# Reading an antibody interface on an SCP2 domain-containing protein

A tryptophan sits on a strand of the target, an SCP2 domain-containing protein from Alphaproteobacteria, in a site that also takes in two tyrosines and a charged helix. The binder is an antibody Fv.

Target sequence: MIEALKQRVNADEALVRRGRYLTTTFLLEVGQTAWLIAIYEGWVVSVTSGPFVMPSSSFALRAPEDEWAKFWTSRPPPGSNDLMALIKRRVLRAEGNLQIFMANLRYFKEALAKLRPTGVAA

Starting binder: VH: EVQLLESGGGLVQPGGSLRLSCAASGFTFSSYEMSWVRQAPGKGLEWVSSILRSGSNTYYADSVKGRFTISRDNSKNTLYLQMNSLRAEDTAVYYCARMPYTPDFSPDGMGVWGQGTTVTVSS VL: QAVLTQPASLSASPGASASLTCTLRSGLSVGRYTIYWYQQKPGSPPQYLLRYHSDSYKQQGSGVPSRFSGSKDASANAGILLISGLQSEDEADYYCMIKHELGEVFGGGTKLTVL

Folding the sequences together gives this model.
Amino acid sequence: MIEALKQRVNADEALVRRGRYLTTTFLLEVGQTAWLIAIYEGWVVSVTSGPFVMPSSSFALRAPEDEWAKFWTSRPPPGSNDLMALIKRRVLRAEGNLQIFMANLRYFKEALAKLRPTGVAA
Amino acid sequence: EVQLLESGGGLVQPGGSLRLSCAASGFTFSSYEMSWVRQAPGKGLEWVSSILRSGSNTYYADSVKGRFTISRDNSKNTLYLQMNSLRAEDTAVYYCARMPYTPDFSPDGMGVWGQGTTVTVSS
Amino acid sequence: QAVLTQPASLSASPGASASLTCTLRSGLSVGRYTIYWYQQKPGSPPQYLLRYHSDSYKQQGSGVPSRFSGSKDASANAGILLISGLQSEDEADYYCMIKHELGEVFGGGTKLTVL
């Protein structure tokens, strides 16, 4: 599931362009599982599954699996449709260099939303 | 071999219009973001405009926004720049440039430039 | 304040090294940007040399000699183009560039003279 991020983000050229000055690696934690996601000038260049020992990332986004599952529905309910809403509800923890995350918040929300079901899954 | 060839430059009065063209060959034109970059006489490089692969998204420097329109015809492998309301400060050599195809770190950077076409805005 | 600042000129001898700087204005951190480098000779269009973000994210342009390399000086908030083993054909104008939110930003350029 998380592995699809690379293909889906990179297919959206406007999203990649929005991140063109963004080069970073962040940790995504979904309950007990973790991924390192590397971004180069808005392109997702790698998605690496854990577990990790002392991973190198600029920041981490951590939430329980059930909260990510709500965010990843095709029509997320209010309070689960946006990363800041999850943070305000204290179910998503953003840790580390939050300047990079906050300065690019729309990019990260749109990128992670690419994992929502599409209407073409046959 | 990869080639970009600009045309349509010339002498024009302030307030006039010109349309620049850039003919592309030797690569899959529809796979690349394209840009216009200009250089005034004795000056440095200035980015003017960019257009994404499909042509649906366009970007402009503040100095040209509202006066210039970038477009592309992927069936003709051609990039365009429509320049309206021209000013003396638009006098420059205009280069067509191919943007890199990231993410594979190919050697392409902004490494493919045309020879340029000269626009002179003078009364 | 200009977004990217380059010294207007630099001189060096054949066989020596030249270190060309591209300084970002305060408020921007060089660690977060890929620095693109271009060479331009009189009467010719610019030529892409290389890009450098980190040792893990860098690229040499096609046909560019290995004596051209990129790096960063974090304490000076600057990208660096190093040209070692200078040759007379390295005499040119050199531009740095960064991708910014909606466009590209070039430095003012450095004229390198090889004496």

All structures here are computed, and every verdict on binding is a prediction drawn from a modelled interface, not a measurement. Binder residues are marked heavy or light, and unmarked residues belong to the target. Numbering runs sequentially along each chain. Each design is made from the best one so far, called the reference, and compared with it.

At the start, heavy CDR-H1 and CDR-H2 meet Glu13 and Arg17 on the helix, while CDR-H3 lies against Tyr40 and Trp43. The light chain covers the loop residues Arg20, Tyr21 and Glu41 and the neighbouring strands.

## The helix and its surroundings

Is heavy p.Arg53Asn + p.Pro103Tyr predicted to strengthen or weaken binding? It is predicted to weaken it greatly. In the reference, heavy Arg53 forms a salt bridge with Glu13, and heavy Pro103 rests on Trp43. Asparagine removes the charge and tyrosine replaces a compact ring with a bulky one, so either could be responsible. The design has no reliable pose from which to read new contacts.

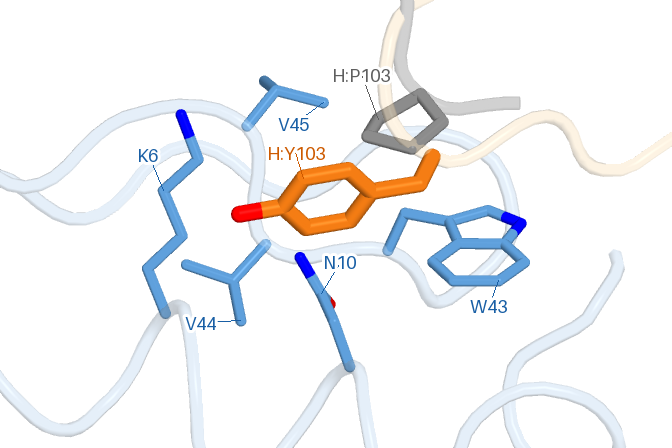
Heavy p.Pro103Tyr near Asn10, Trp43 and Val45, with the old side chain gray, the new one orange and target residues blue. Here and below, any dashes link polar atoms that lie close in one sampled model; the description keeps to bonds found in a majority of the models.

Does light p.His100Gly + p.Glu104Asp leave binding better or worse? Better, by prediction, and both mutations carry forward. In CDR-L3, light position 100 only grazes the target before and after, while the shorter light Asp104 gives up a salt bridge to Arg20. Elsewhere, heavy Tyr59 gains a hydrogen bond to Arg17 and light Arg32 meets Tyr21, though light Tyr36 loses its hold on Glu41. Smaller side chains may let the interface resettle, but neither mutation can take the credit alone.

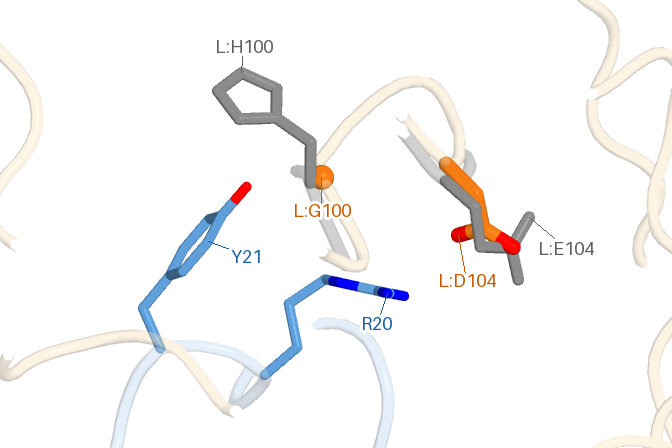
Light p.His100Gly + p.Glu104Asp near Arg20 and Tyr21, with the old binder laid onto the new pose.

Does heavy p.Leu52Val + p.Arg53Lys make the antibody bind better? No, predicted binding is far worse. Heavy Leu52 leans on Glu13, and heavy Arg53 now pairs with Glu13, hydrogen-bonds to the Asn10 backbone and touches Trp43. The design cannot be placed with confidence. Lysine keeps the charge but may not reproduce the several contacts of arginine's flat tip, and valine has less reach than leucine.

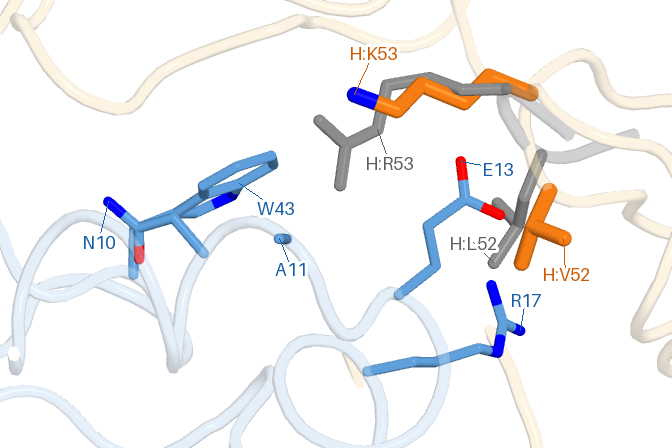
Heavy p.Leu52Val + p.Arg53Lys beside Asn10, Glu13, Arg17 and Trp43.

Does heavy p.Asn57Lys + light p.Tyr36Asp damage the interface? Yes, binding is expected to suffer. Heavy Asn57 only brushes Glu13, whereas the lysine reaches Ala14. Light Tyr36 lies just within reach of Glu41, and the aspartate makes no lasting contact. Light Arg51 gains a salt bridge to Glu41, but the light Thr34 backbone loses its bond there. An acid in place of a ring near Glu41 is one plausible cost.

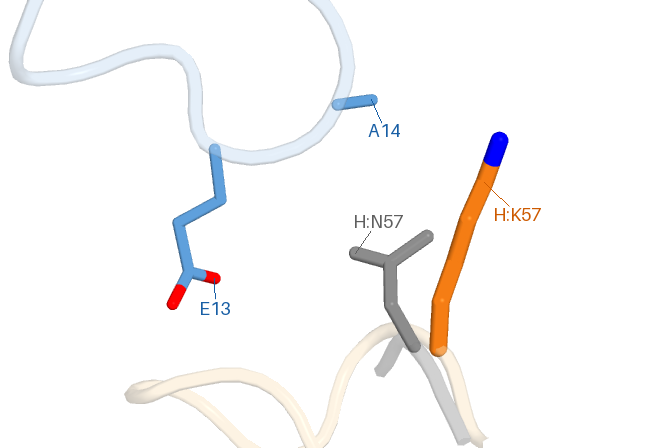
Heavy p.Asn57Lys beside Glu13 and Ala14.

Should heavy p.Glu33Gln be avoided? Yes, predicted binding drops sharply. Heavy Glu33 has no stable contact in this reference, although it pairs with Arg17 and Arg20 in the starting design. The glutamine hydrogen-bonds to Glu13, while heavy Ser54 loses its bonds to Glu13 and heavy Tyr59 its bond to Arg17. The negative charge probably suits the nearby arginines, and the amide may compete with existing partners of the helix.

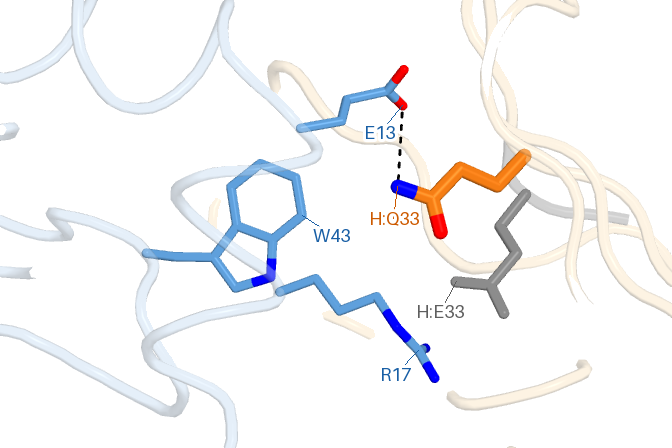
Heavy p.Glu33Gln with Glu13, Arg17 and Trp43.

## The aromatic residues and adjoining loops

With budget only for improvements, does heavy p.Pro103Arg + light p.Glu101Asp qualify? It does not; modelled binding falls steeply. In the reference, heavy Pro103 sits against Trp43, and light Glu101 lies along Tyr21 and bonds to it through its own backbone. No trustworthy pose emerges for the design. A flexible arginine may unsettle CDR-H3, and the shorter acid may cover Tyr21 less well.

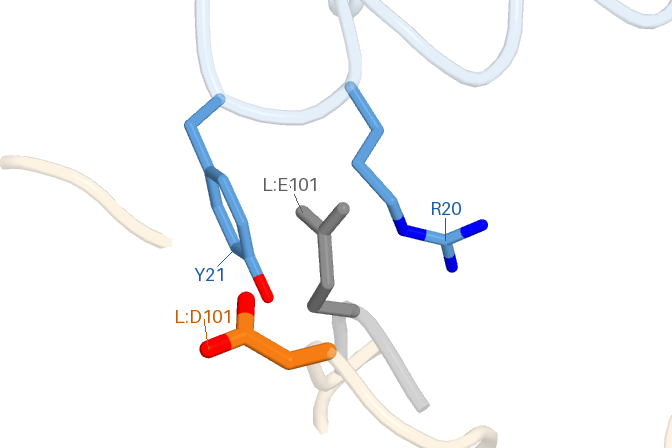
Light p.Glu101Asp near Arg20 and Tyr21, with the variant laid onto the earlier design's pose.

Is light p.Tyr57Ser predicted to strengthen or weaken binding? It is predicted to weaken it severely. Light Tyr57 in CDR-L2 spreads across Thr23, Tyr40 and Val45. The serine design has no dependable pose, but this single change suggests that the strand surface needs a broad side chain, which a small polar one cannot replace.

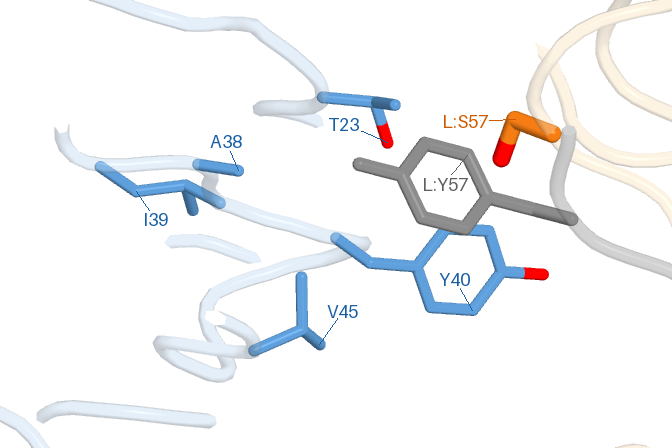
Light p.Tyr57Ser facing Thr23, Tyr40 and Val45.

Does heavy p.Thr102Ile + light p.Gly100Met leave binding better or worse? Neither; predicted binding looks about equal, and the reference stays. Heavy Ile102 contacts Tyr40 and Trp43 just as threonine does, perhaps because both branch close to the backbone. Light Met100 adds a backbone hydrogen bond to Arg20, which glycine only skims, but light Arg32 and light Tyr33 leave Tyr21. Gains and losses may cancel.

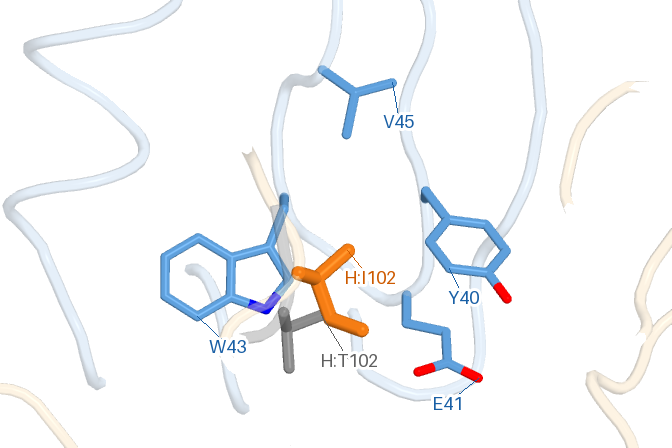
Heavy p.Thr102Ile among Tyr40, Glu41, Trp43 and Val45.

Does light p.Arg32Pro + p.Lys99Met make the antibody bind better? No, it is predicted to bind worse. Light Arg32 rests against Tyr21, which proline hardly reaches. Light Met99 gains packing on Arg20, where the lysine only grazes Tyr21. Heavy Glu33 picks up salt bridges, yet the hydrogen bonds from heavy Tyr59 to Arg17 and from the light Thr34 backbone to Glu41 disappear. Proline may distort CDR-L1, though the lost lysine charge could also matter.

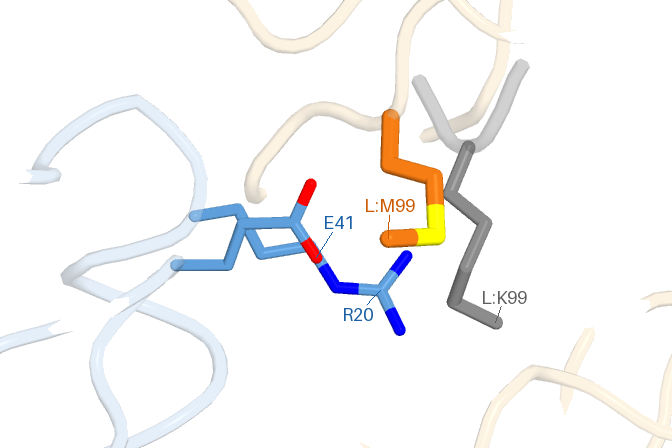
Light p.Lys99Met beside Arg20 and Glu41.

## Around Tyr40 and Glu41

Does heavy p.Thr102Ser + light p.His53Tyr damage the interface? No, it is expected to benefit binding, and this design becomes the reference. Heavy Ser102 keeps Tyr40 but trades the Trp43 contact for a hydrogen bond to Glu41. Light Tyr53 lies on Thr23 and Tyr40 as histidine does, and its larger ring may cover them more fully. Heavy Glu33 also pairs with Arg17 and Arg20. This comparison alone cannot separate the two mutations.

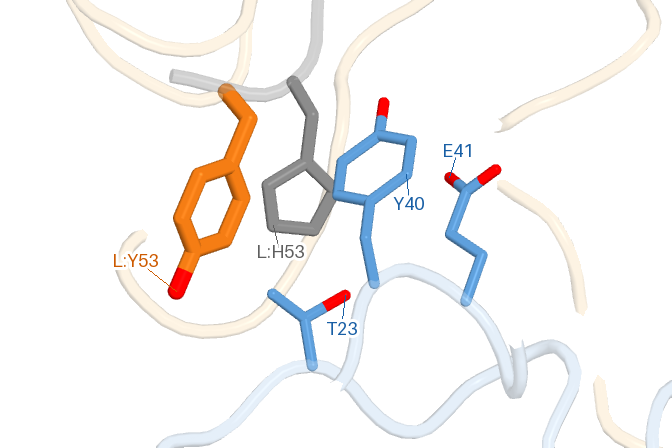
Light p.His53Tyr with Thr23, Tyr40 and Glu41.

Should heavy p.Arg53Lys + light p.Tyr36Trp be avoided? Yes, computed binding drops. Heavy Lys53 keeps its packing and backbone bond with Glu13 but loses the salt bridge. Light Tyr36 hydrogen-bonds to Glu41 in this reference, whereas tryptophan, lacking the hydroxyl, scarcely meets it. Heavy Ser102 also lets go of Tyr40 and Glu41. Both target glutamates thus lose polar partners, a likely source of the decline.

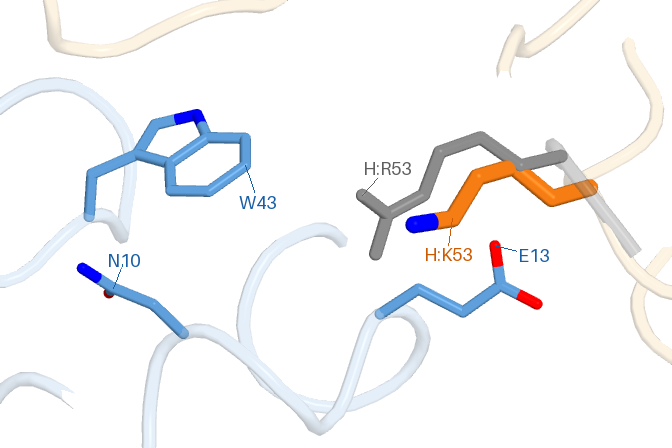
Heavy p.Arg53Lys beside Asn10, Glu13 and Trp43.

If only improvements are worth making, does heavy p.Ser102Thr qualify? It qualifies; predicted binding rises, and the mutation is kept. Threonine's extra methyl group apparently restores contact with Trp43, at the price of serine's bond to Glu41. Heavy Arg53 regains Asn10 and Trp43, and heavy Tyr59 bonds to Arg17 again, while heavy Glu33 loses its salt bridges. This design differs from the earlier reference bearing light His53 only by light Tyr53, so that tyrosine is favored in its own right.

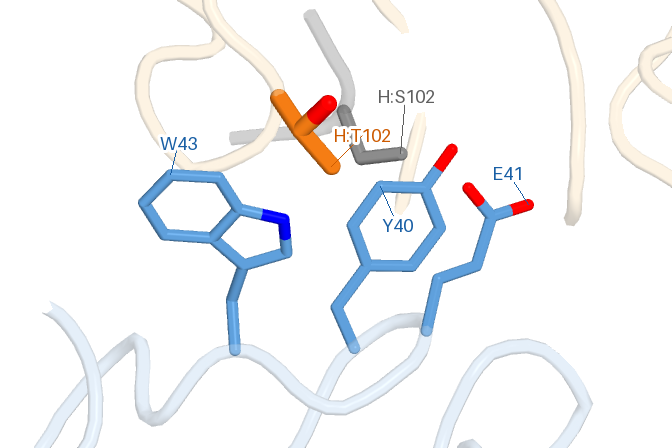
Heavy p.Ser102Thr with Tyr40, Glu41 and Trp43.

## CDR-H3 and Trp43

Is heavy p.Tyr59Glu + p.Pro103Trp predicted to strengthen or weaken binding? It is predicted to weaken it greatly. Heavy Glu59 turns tyrosine's hydrogen bond with Arg17 into a salt bridge, and heavy Trp103 still touches Trp43 as proline does. The contacts do not explain the fall, though losing proline's restraint on the loop might.

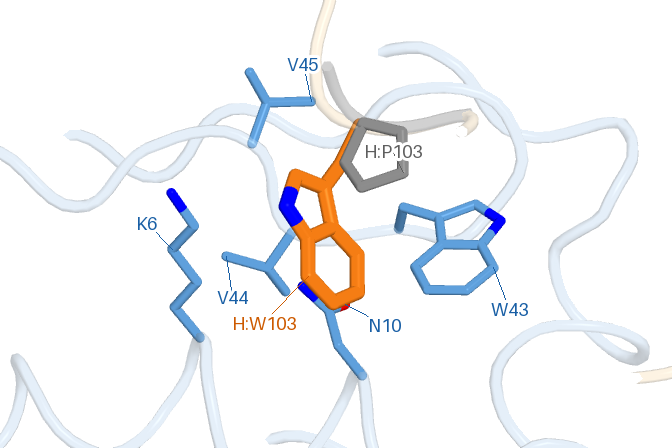
Heavy p.Pro103Trp near Lys6, Asn10, Trp43 and Val45.

Does heavy p.Pro103Ala leave binding better or worse? Far worse, according to the prediction. Alanine makes only glancing contact with Trp43, and heavy Arg53 loses that ring too. With no second mutation involved, the cost belongs to removing proline, which probably supplies both a snug nonpolar surface and a constrained backbone.

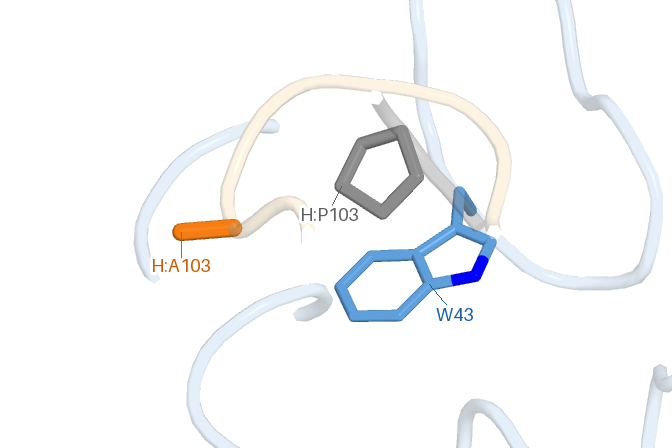
Heavy p.Pro103Ala beside Trp43, with the old binder laid onto the new pose.

Does heavy p.Thr102Ser + p.Pro103Arg make the antibody bind better? No, modelled binding is much worse. Heavy Ser102 again exchanges Trp43 for a bond to Glu41. Heavy Arg103 reaches Trp43 in proline's place, but heavy Arg53 slips off it and heavy Tyr59 loses its bond to Arg17. Merely touching the tryptophan seems to be no substitute for proline's shape.

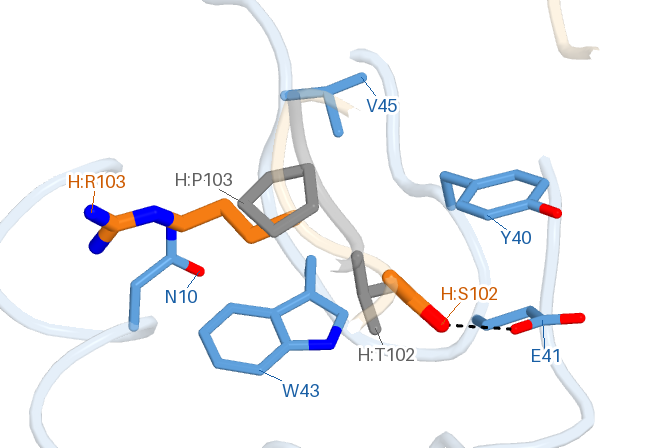
Heavy p.Thr102Ser + p.Pro103Arg with Asn10, Tyr40, Glu41 and Trp43.

Does heavy p.Tyr101Phe damage the interface? Yes, binding is expected to suffer badly. Both rings lie against Trp43, and no other contact changes, so the contacts leave this result unexplained. The missing hydroxyl might support the antibody's own loop structure, but that is conjecture.

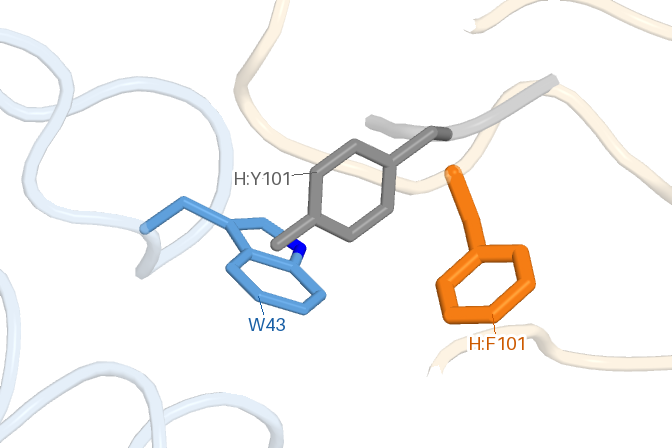
Heavy p.Tyr101Phe beside Trp43.

## The whole interface

The best design overall is the reference reached with heavy p.Ser102Thr. It differs from the start by light p.His53Tyr + p.His100Gly + p.Glu104Asp. Its predicted binding is far better than that of the start, and its interface is modelled with confidence.

Its sequence: VH: EVQLLESGGGLVQPGGSLRLSCAASGFTFSSYEMSWVRQAPGKGLEWVSSILRSGSNTYYADSVKGRFTISRDNSKNTLYLQMNSLRAEDTAVYYCARMPYTPDFSPDGMGVWGQGTTVTVSS VL: QAVLTQPASLSASPGASASLTCTLRSGLSVGRYTIYWYQQKPGSPPQYLLRYYSDSYKQQGSGVPSRFSGSKDASANAGILLISGLQSEDEADYYCMIKGELGDVFGGGTKLTVL

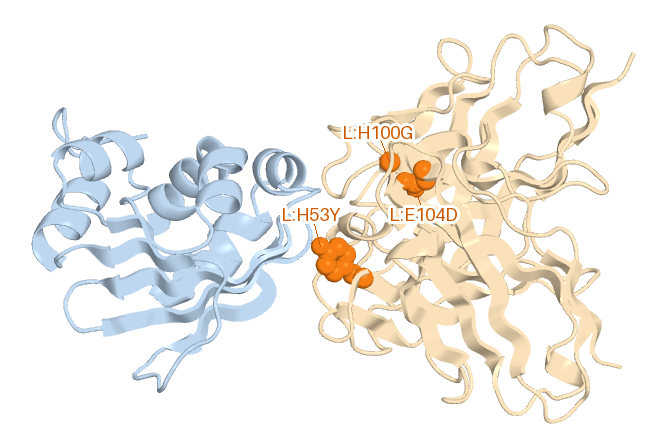
The whole final complex, with the target pale blue, the binder pale orange and side chains that differ from the start as orange spheres.

At Trp43, the predictions favor a closely fitted CDR-H3: tyrosine with its hydroxyl at heavy 101, a branched side chain such as threonine at heavy 102, and proline at heavy 103. On the helix, they favor arginine at heavy 53 facing Glu13 and an acid at heavy 33, with heavy Ser54 and heavy Tyr59 supplying hydrogen bonds.

Across Thr23, Tyr40 and Val45, they favor broad aromatic rings, with tyrosine at both light 53 and light 57. Light Thr34 bonds to Tyr40 and Glu41, while light Tyr33 and light Glu101 hold Tyr21. Light Gly100 and light Asp104 are supported only as a pair.

The predictions argue against replacing heavy Pro103, neutralizing heavy Glu33, removing the hydroxyl of heavy Tyr101 or shrinking light Tyr57. Designs that replace heavy Arg53 or light Tyr36 also fare poorly, though always alongside another mutation. An added salt bridge or hydrogen bond is no guarantee of better predicted binding, especially when it costs packing against the target's aromatic rings.